Client: What is the target, and where does the binder sit?

Consultant: It is an Imm70 family immunity protein from Galliscardovia ingluviei, possibly just one domain of it. The site combines helical surfaces with neighboring loops.

Client: The target sequence is: MTIALEYWYNHVVLGTEGLLNSFFATVCMRLEDGVWGSRFPVVMRQLYWGHVEVASLQDGIAELEVIKREFLERSVSDALWVTGDENTHVEPSYLVTRGEYAHNLFEYFTTIDEASLLDRLIRVFTKAKNLKGGQIVKITGSFVLA

The starting design, a 74-residue minibinder, is: DGWGDRNPGRVRALLREARRLARLMRGASRSERVRLVRRLEAIQDEALADPTISGASKARIAMLLSRAERILAE

Folding the sequences together gives this model.
């Protein structure tokens, strides 16, 4: 299943549900000491729950910048692959290849079209914040785990 | 958490209970939803305190709790 961000009339593809679940799981376990949303409530609760309120977009950008800085300092081996009850555990082959040469988690987590996931999130939040007095950012799909 | 789960039977039991509680959320009253979330929090605390549980399994429990919290916030 493909996950995208939507704001105003724009549709921005990110990647698979597995990739996004891996990203959120990695943030939780590596940066939040396993307590979901304790450091990054906009990213981990609002975005992960389906949408980001206009009033929260600036805080969300700040959260994503912190995540980016800390991912730049972390080994690819810190990435967690977490799937539902079904065995959809397989890391996509393009990410296995990227894991062989990425220097850190920031370089590792990439969109389906091989762009930086975090930079794309930051850009979308920034554009939504500045468009027509602010636009809600929605995430497509429902993240079901286990 | 580079070692995986060292007690998979215990992890399976925690995950089974967490999933059971999460599935009850949508049909529950608001007061029962609060109680369900508190029980899920207790499972998370137990899992986080246990070094034999892998990061991936701890993350699964955290995601189930987050899903329950989303339903409570609706």
């Amino acid at each position: 299943m493909t996950i995208a961000l939507e704001y105003w009339y724009n549709h921005v593809v990110l990647g698979t549900e597995g990739l996004l679940n891996s990203f959120f799981a990695t943030v939780c376990m590596r940066l939040e000491d396993g307590v979901w949303g304790s450091r990054f409530p906009v990213v981990m609760r609002q975005l992960y729950w389906g949408h980001v309120e206009v009033a929260s977009l600036q805080d969300g950008i700040a959260e994503l910048e912190v995540i980016k800085r800390e991912f730049l300092e972390r080994s690819v081996s810190d990435a967690l692959w977490v799937t539902g009850d079904e065995n959809t555990h397989v890391e996509p082959s393009y990410l296995v290849t990227r894991g062989e040469y990425a220097h850190n988690l920031f370089e590792y987590f990439t969109t389906i079209d091989e762009a930086s996931l975090l930079d794309r999130l930051i850009r979308v939040f920034t554009k939504a914040k500045n468009l027509k007095g602010g636009q809600i950012v929605k995430i497509t799909g429902s993240f079901v785990l286990a | 958490d580079g070692w995986g789960d060292r007690n998979p039977g215990r992890v399976r039991a925690l995950l089974r209970e967490a999933r059971r509680l999460a599935r009850l959320m949508r049909g529950a009253s608001r007061s029962e939803r609060v109680r369900l979330v508190r029980r899920l929090e207790a499972i998370q605390d137990e899992a986080l305190a246990d070094p034999t549980i892998s990061g991936a399994s701890k993350a699964r429990i955290a995601m189930l709790l987050s899903r329950a919290e989303r339903i409570l916030a609706e």

How should I read the outcomes?

Consultant: The structures are computed, and each binding change reflects how a prediction model rates that variant's interface, so nothing is measured. Each round alters the best binder so far, the parent sequence, and is compared with it.

Client: The first round takes alanine 59 to tyrosine, alanine 62 to asparagine and glutamate 69 to aspartate, all in binder helix 3.

Consultant: Ala59 touches target Met29, Ala62 grazes target Cys28, Gly34 and Trp36, and Glu69 forms a salt bridge with target Arg45. Computed binding drops sharply, leaving no reliable pose. Crowding at the alanine positions or aspartate's shorter reach could be responsible.

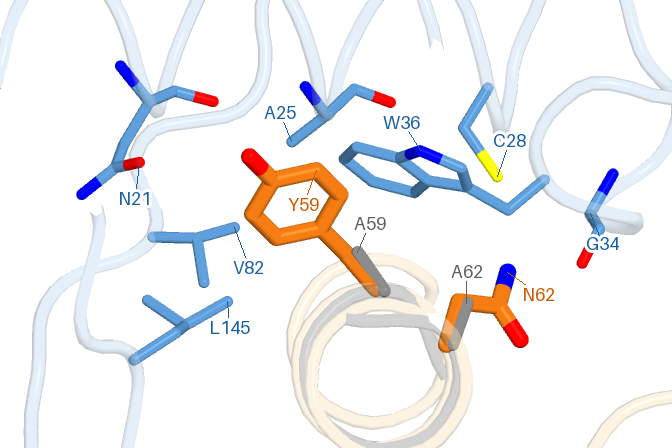
Alanine 59 to tyrosine and alanine 62 to asparagine, overlaid on the parent pose near target Cys28 and Trp36, with old side chains gray, new ones orange and target residues blue. Here and below, any dashes link polar atoms that lie close in one sampled model; a bond that most other predictions lack is treated as absent in the text.

Client: What about alanine 56 to valine with arginine 70 to tryptophan?

Consultant: Ala56 skims target Leu80, Trp81 and Val82, while Arg70 rests on target Trp49. The pair is predicted to be beneficial and becomes the parent sequence. The pose shifts, with Val56 meeting Leu80 and Trp81, and Trp70 meeting target Arg45 and Trp49. Added nonpolar contact may explain the gain.

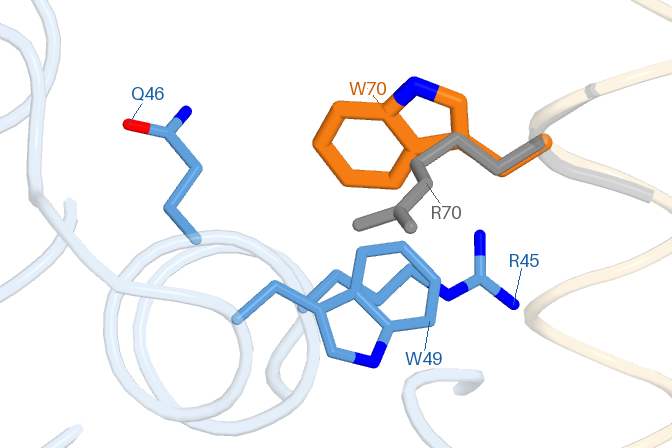
Arginine 70 to tryptophan near target Arg45 and Trp49, with the old binder overlaid on the new pose.

Client: Next come arginine 60 to phenylalanine and arginine 67 to asparagine.

Consultant: These helix 3 arginines touch target Ala146 and Trp49, respectively. The predicted effect is negative. Both replacements keep those partners in a shifted pose, so the contacts offer little explanation.

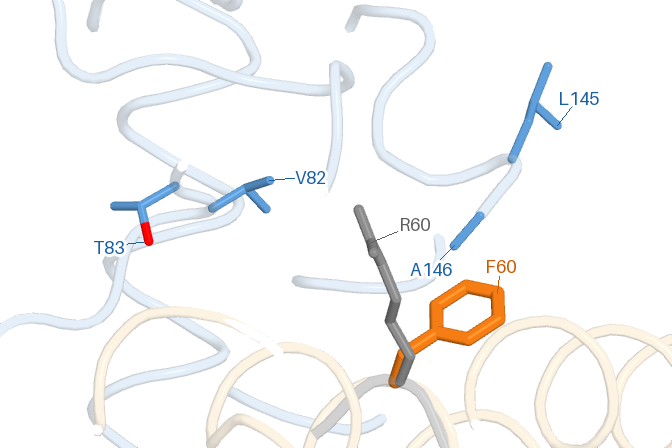
Arginine 60 to phenylalanine near target Val82 and Ala146.

Client: And arginine 67 to asparagine alone?

Consultant: Arg67 lies against target Trp49. The substitution is expected to hurt. Asn67 still reaches that ring, though in this pose the shorter side chain may cover it less well.

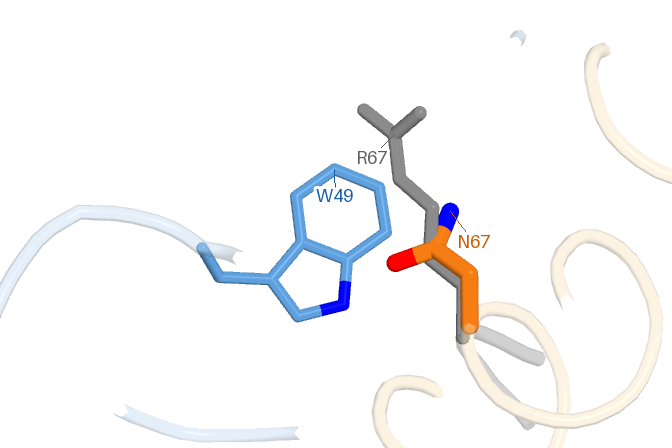
Arginine 67 to asparagine beside target Trp49.

Client: What if we return valine 56 to alanine?

Consultant: Val56 sits against target Leu80 and Trp81. Computed binding goes down steeply. Alanine only brushes that loop, suggesting that valine's extra nonpolar bulk contributes to the earlier gain.

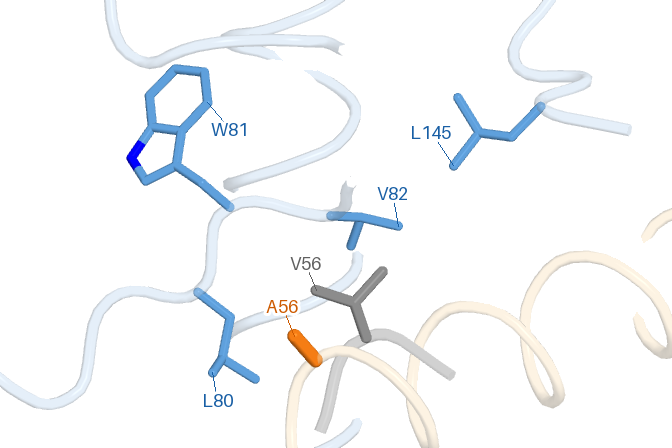
Valine 56 to alanine near target Leu80, Trp81 and Val82.

Client: How does arginine 60 to phenylalanine fare by itself?

Consultant: Arg60 contacts target Ala146. This is predicted to be deleterious. The pose moves and Phe60 finds no lasting partner, so a rigid ring may suit this spot less than a flexible, charged chain.

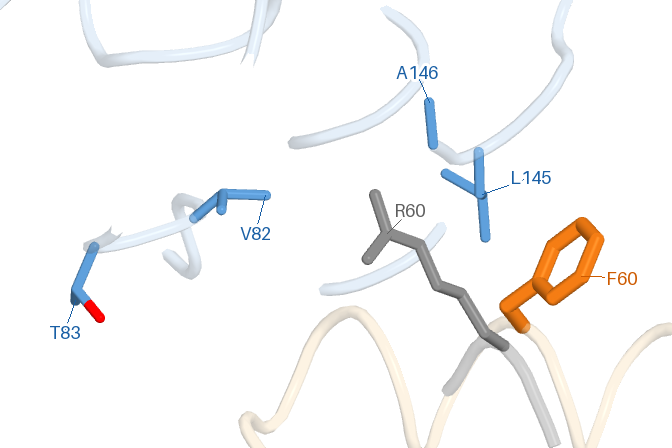
Arginine 60 to phenylalanine near target Thr83, Leu145 and Ala146.

Client: And arginine 60 to proline?

Consultant: The starting contact is again with target Ala146. The predicted effect is strongly negative. Pro60 retains that contact, but proline lacks a backbone amide hydrogen and probably distorts helix 3.

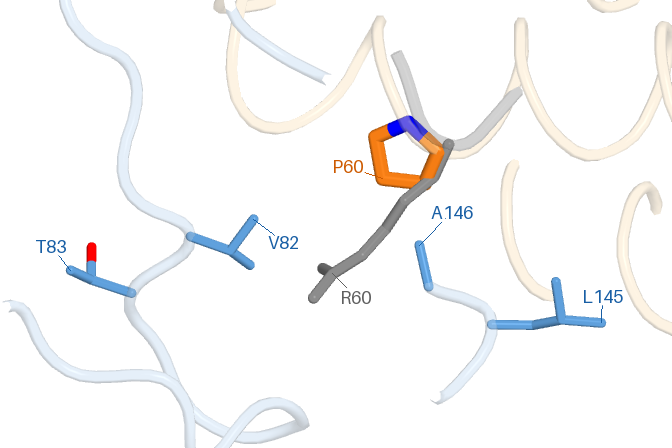
Arginine 60 to proline near target Val82 and Ala146.

Client: This round combines glutamine 44 to asparagine, glycine 55 to isoleucine and arginine 67 to asparagine.

Consultant: Gln44, in helix 2, hydrogen-bonds to target Gly34's backbone. Gly55 hardly reaches target Met29 and Leu80, and Arg67 touches target Trp49. Computed binding goes up, and all three are carried forward. Asn44 loses the bond, but Ile55 nestles against target Met29, Arg30 and Leu80. Asn67 now hydrogen-bonds to target Tyr48 and touches Leu145. Its earlier solo result suggests that context matters, or that its companions outweigh it.

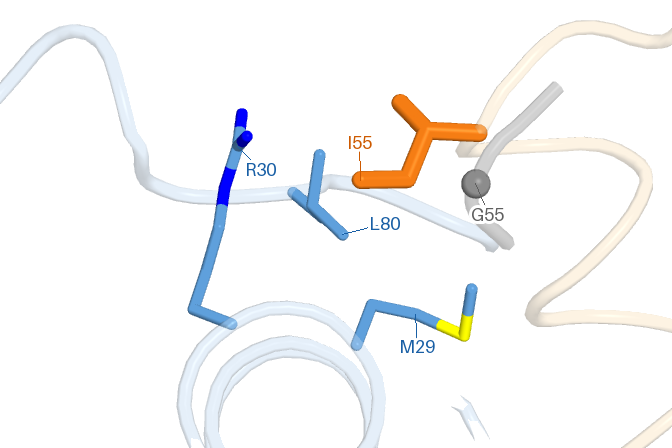
Glycine 55 to isoleucine near target Met29, Arg30 and Leu80.

Client: Consider arginine 12 to lysine, leucine 15 to lysine and leucine 48 to glycine.

Consultant: In helix 1, Arg12 grazes target Glu86 and Leu15 has no regular target partner. Leu48, in helix 2, covers target Gly34. The set is expected to hurt badly, and no dependable pose emerges. Losing the leucines might weaken the binder's fold as well as the Gly34 contact.

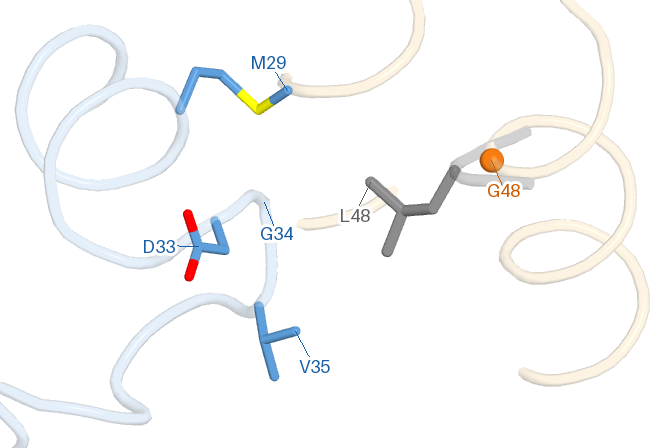
Leucine 48 to glycine near target Gly34 and Val35.

Client: What about arginine 12 to threonine, valine 56 to arginine and methionine 63 to threonine?

Consultant: Arg12 skims target Glu86, and Val56 now touches target His89. Met63, in helix 3, sits among target Asn21, Trp36, Tyr48, Val82 and Leu145. Computed binding falls heavily, with the placement uncertain. Threonine may underfill that largely nonpolar pocket, though the other substitutions could share the blame.

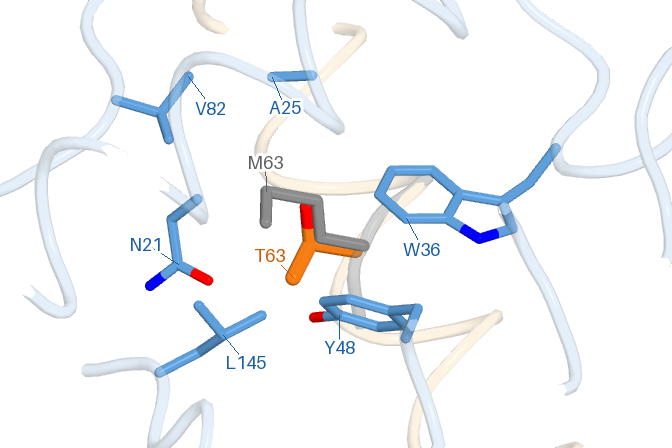
Methionine 63 to threonine, overlaid on the parent pose near target Trp36, Tyr48 and Val82.

Client: Then glutamate 69 to valine with alanine 73 to aspartate?

Consultant: Glu69 pairs with target Arg45, and both residues lean on target Trp49 at the end of helix 3. The pair is predicted to be highly deleterious. The salt bridge vanishes and both replacements scarcely reach Trp49, which plausibly explains the loss.

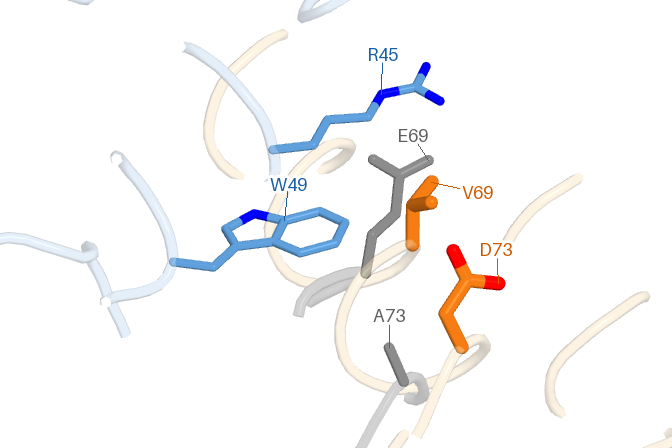
Glutamate 69 to valine and alanine 73 to aspartate near target Arg45 and Trp49.

Client: Take isoleucine 55 to glutamate, alanine 59 to isoleucine and tryptophan 70 to arginine.

Consultant: Ile55 contacts target Met29, Arg30 and Leu80, and Ala59 shares Met29. Trp70 rests on target Trp49 and hydrogen-bonds to its backbone. The combination is predicted to be neutral, so the parent sequence stays. Glu55 forms a salt bridge with Arg30, and Ile59 extends to target Ala25, Cys28, Trp36 and Leu80. Arg70 loses the backbone bond, while binder Met63 and Asn67 also lose contacts, so gains and losses may cancel.

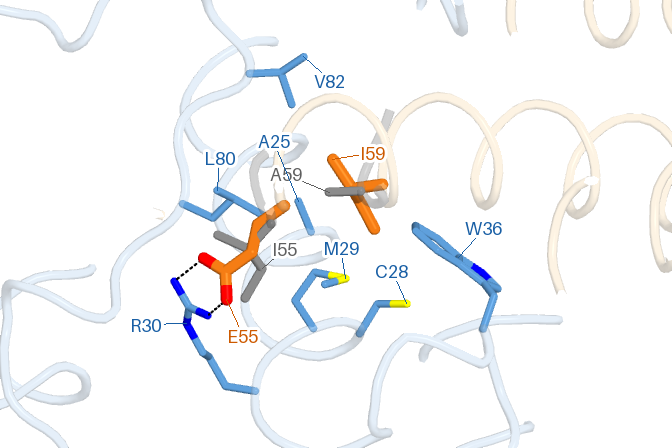
Alanine 59 to isoleucine and isoleucine 55 to glutamate near target Met29, Arg30 and Leu80.

Client: How about arginine 12 to lysine with isoleucine 55 to threonine?

Consultant: Arg12 only brushes target Glu86, while Ile55 meets target Met29, Arg30 and Leu80. Computed binding is about level, and neither is kept. Lys12 has no consistent partner. Thr55, branched like isoleucine, retains Met29 and Leu80, and binder Asp1 pairs with Arg30, perhaps compensating.

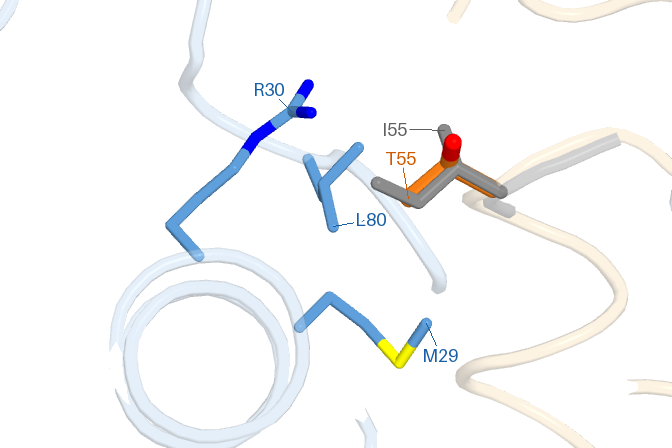
Isoleucine 55 to threonine near target Met29, Arg30 and Leu80.

Client: Now leucine 15 to alanine, leucine 48 to methionine and methionine 63 to leucine.

Consultant: Leu15 makes no sustained target contact, Leu48 covers target Gly34, and Met63 occupies the pocket by target Trp36 and Tyr48. The predicted effect is severely negative, without a trustworthy pose. All the replacements are nonpolar, so shape or size may matter, though no single cause is isolated.

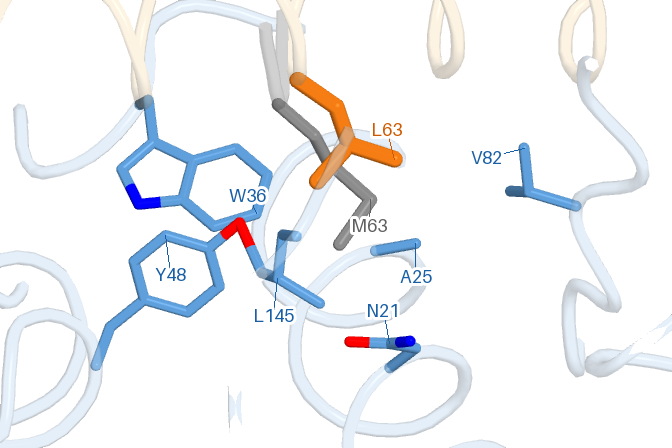
Methionine 63 to leucine near target Trp36, Tyr48 and Val82.

Client: And leucine 48 to aspartate, isoleucine 55 to glutamate and tryptophan 70 to arginine?

Consultant: Their respective target partners are Gly34, the patch around Met29, and Trp49. Computed binding plunges and the pose becomes uncertain. Glu55 and Arg70 appear in an earlier neutral combination, so suspicion falls on a charge replacing Leu48, although the compensation Ile59 might provide is also absent.

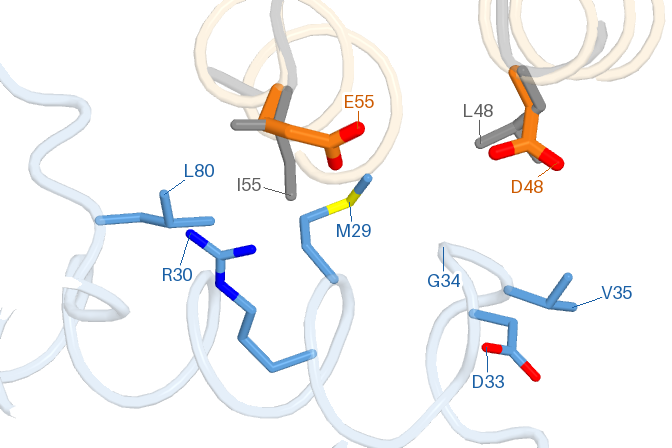
Isoleucine 55 to glutamate and leucine 48 to aspartate, overlaid on the parent pose near target Arg30 and Gly34.

Client: What does arginine 19 to glutamate do?

Consultant: Arg19, in helix 1, forms a salt bridge with target Glu86 and a hydrogen bond to target Ala146's backbone. The predicted effect is negligible, and the parent sequence stands. Glu19 loses both and merely grazes target Gly84, suggesting those bonds add little, perhaps because water competes for them.

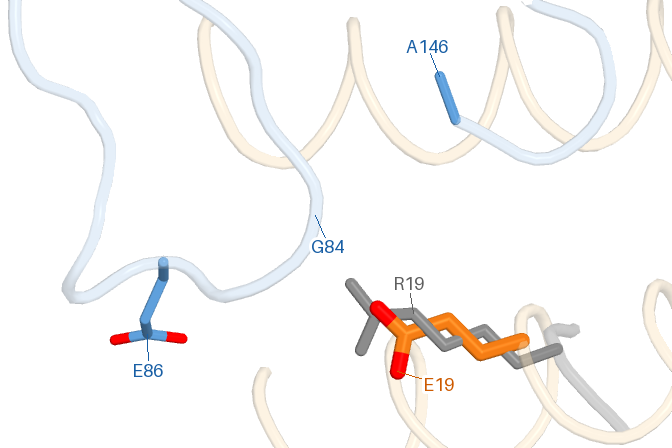
Arginine 19 to glutamate near target Gly84, Glu86 and Ala146.

Client: And serine 66 to tyrosine?

Consultant: Ser66, in helix 3, hydrogen-bonds to target Trp36 and Trp49. The substitution is expected to hurt greatly, with no credible pose remaining. A bulky ring probably cannot fit where the small hydroxyl sits.

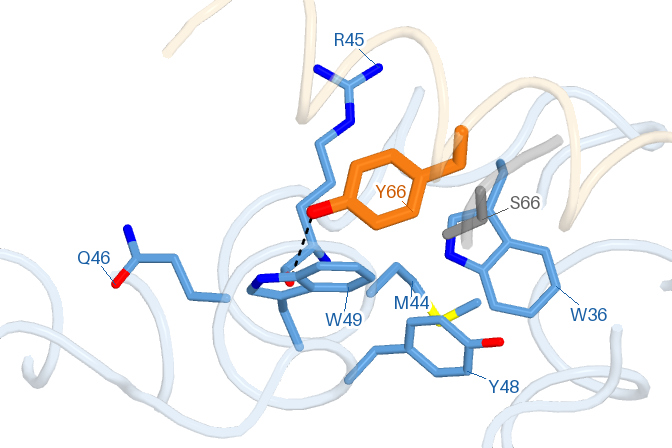
Serine 66 to tyrosine near target Trp36, Tyr48 and Trp49.

Client: What of arginine 19 to asparagine with lysine 58 to leucine?

Consultant: Arg19 bonds to target Glu86 and Ala146, and Lys58, in helix 3, lies along target Met29. Computed binding goes down. Asn19 loses its partners, Leu58 keeps Met29, and binder Met63 leaves target Val82. Since glutamate is tolerated at 19, Leu58 is the likelier cause, but that is an inference.

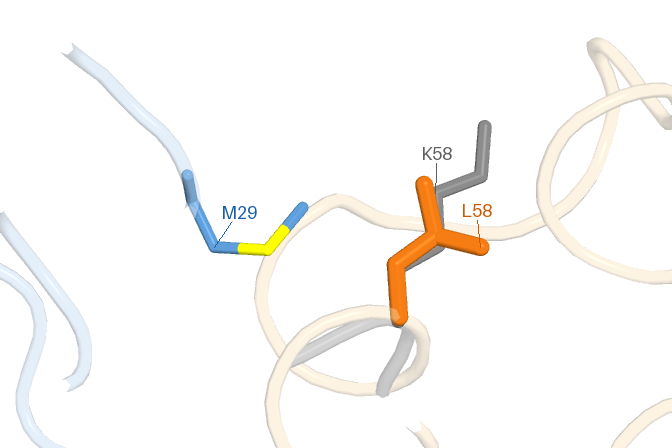
Lysine 58 to leucine beside target Met29.

Client: And tryptophan 70 to glycine?

Consultant: Trp70 rests against target Trp49 and bonds to its backbone. The substitution is predicted to be beneficial and is kept. Gly70 makes only glancing contact, but binder Ser66 gains a backbone hydrogen bond to Trp49. Removing the ring may let the helix settle more closely.

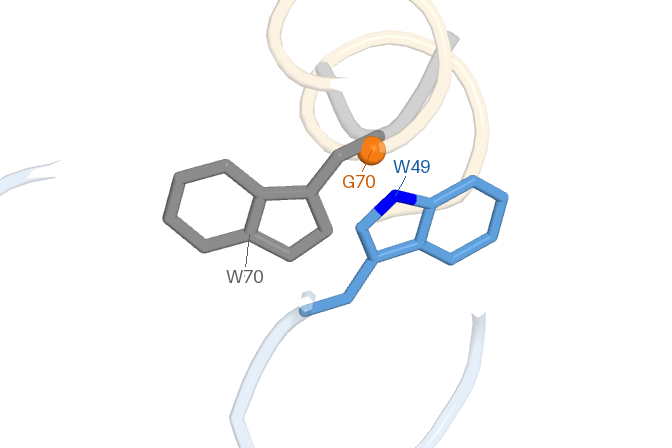
Tryptophan 70 to glycine beside target Trp49.

Client: Which design is best overall?

Consultant: That last variant, carrying Asn44, Ile55, Val56, Asn67 and Gly70. Its predicted binding is far better than the starting design's, and its modelled interface is confident.

Its sequence is: DGWGDRNPGRVRALLREARRLARLMRGASRSERVRLVRRLEAINDEALADPTISIVSKARIAMLLSNAEGILAE

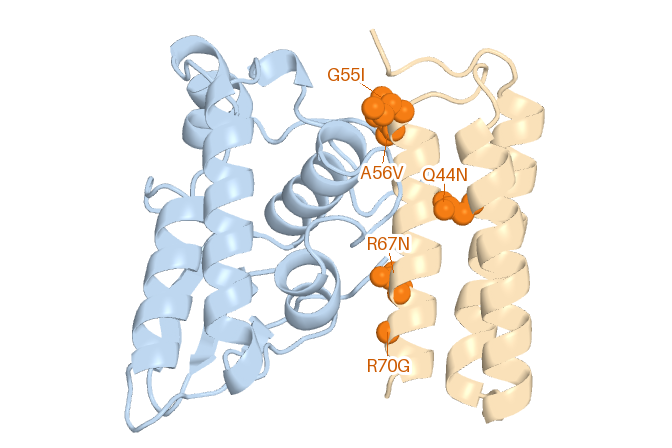
The final complex, with the target pale blue, the binder pale orange and side chains that differ from the start as orange spheres.

Client: So what does this target want from a binder?

Consultant: The predictions favor an interface carried by helix 3. Single substitutions support valine over alanine at 56, finally beside target His89, and arginine at 60, which ends up bonding to the backbone of target Glu86 and Thr88. They also favor small, polar serine at 66, between target Trp36 and Trp49, and glycine over tryptophan at 70.

Combined substitutions point less certainly to methionine at 63 in the nonpolar pocket, leucine at 48 over target Gly34, lysine at 58 along Met29, and glutamate at 69 facing Arg45, with alanine at 73. Isoleucine suits 55, though polar replacements can be tolerated, and asparagine at 67 offers a hydrogen bond to target Tyr48 in the right setting.

The predictions argue against proline or phenylalanine at 60, a large ring at 66 and, more tentatively, glycine or aspartate at 48. They also discourage choosing by contacts alone, since the salt bridge at 19 appears dispensable and computed binding improves without the ring at 70.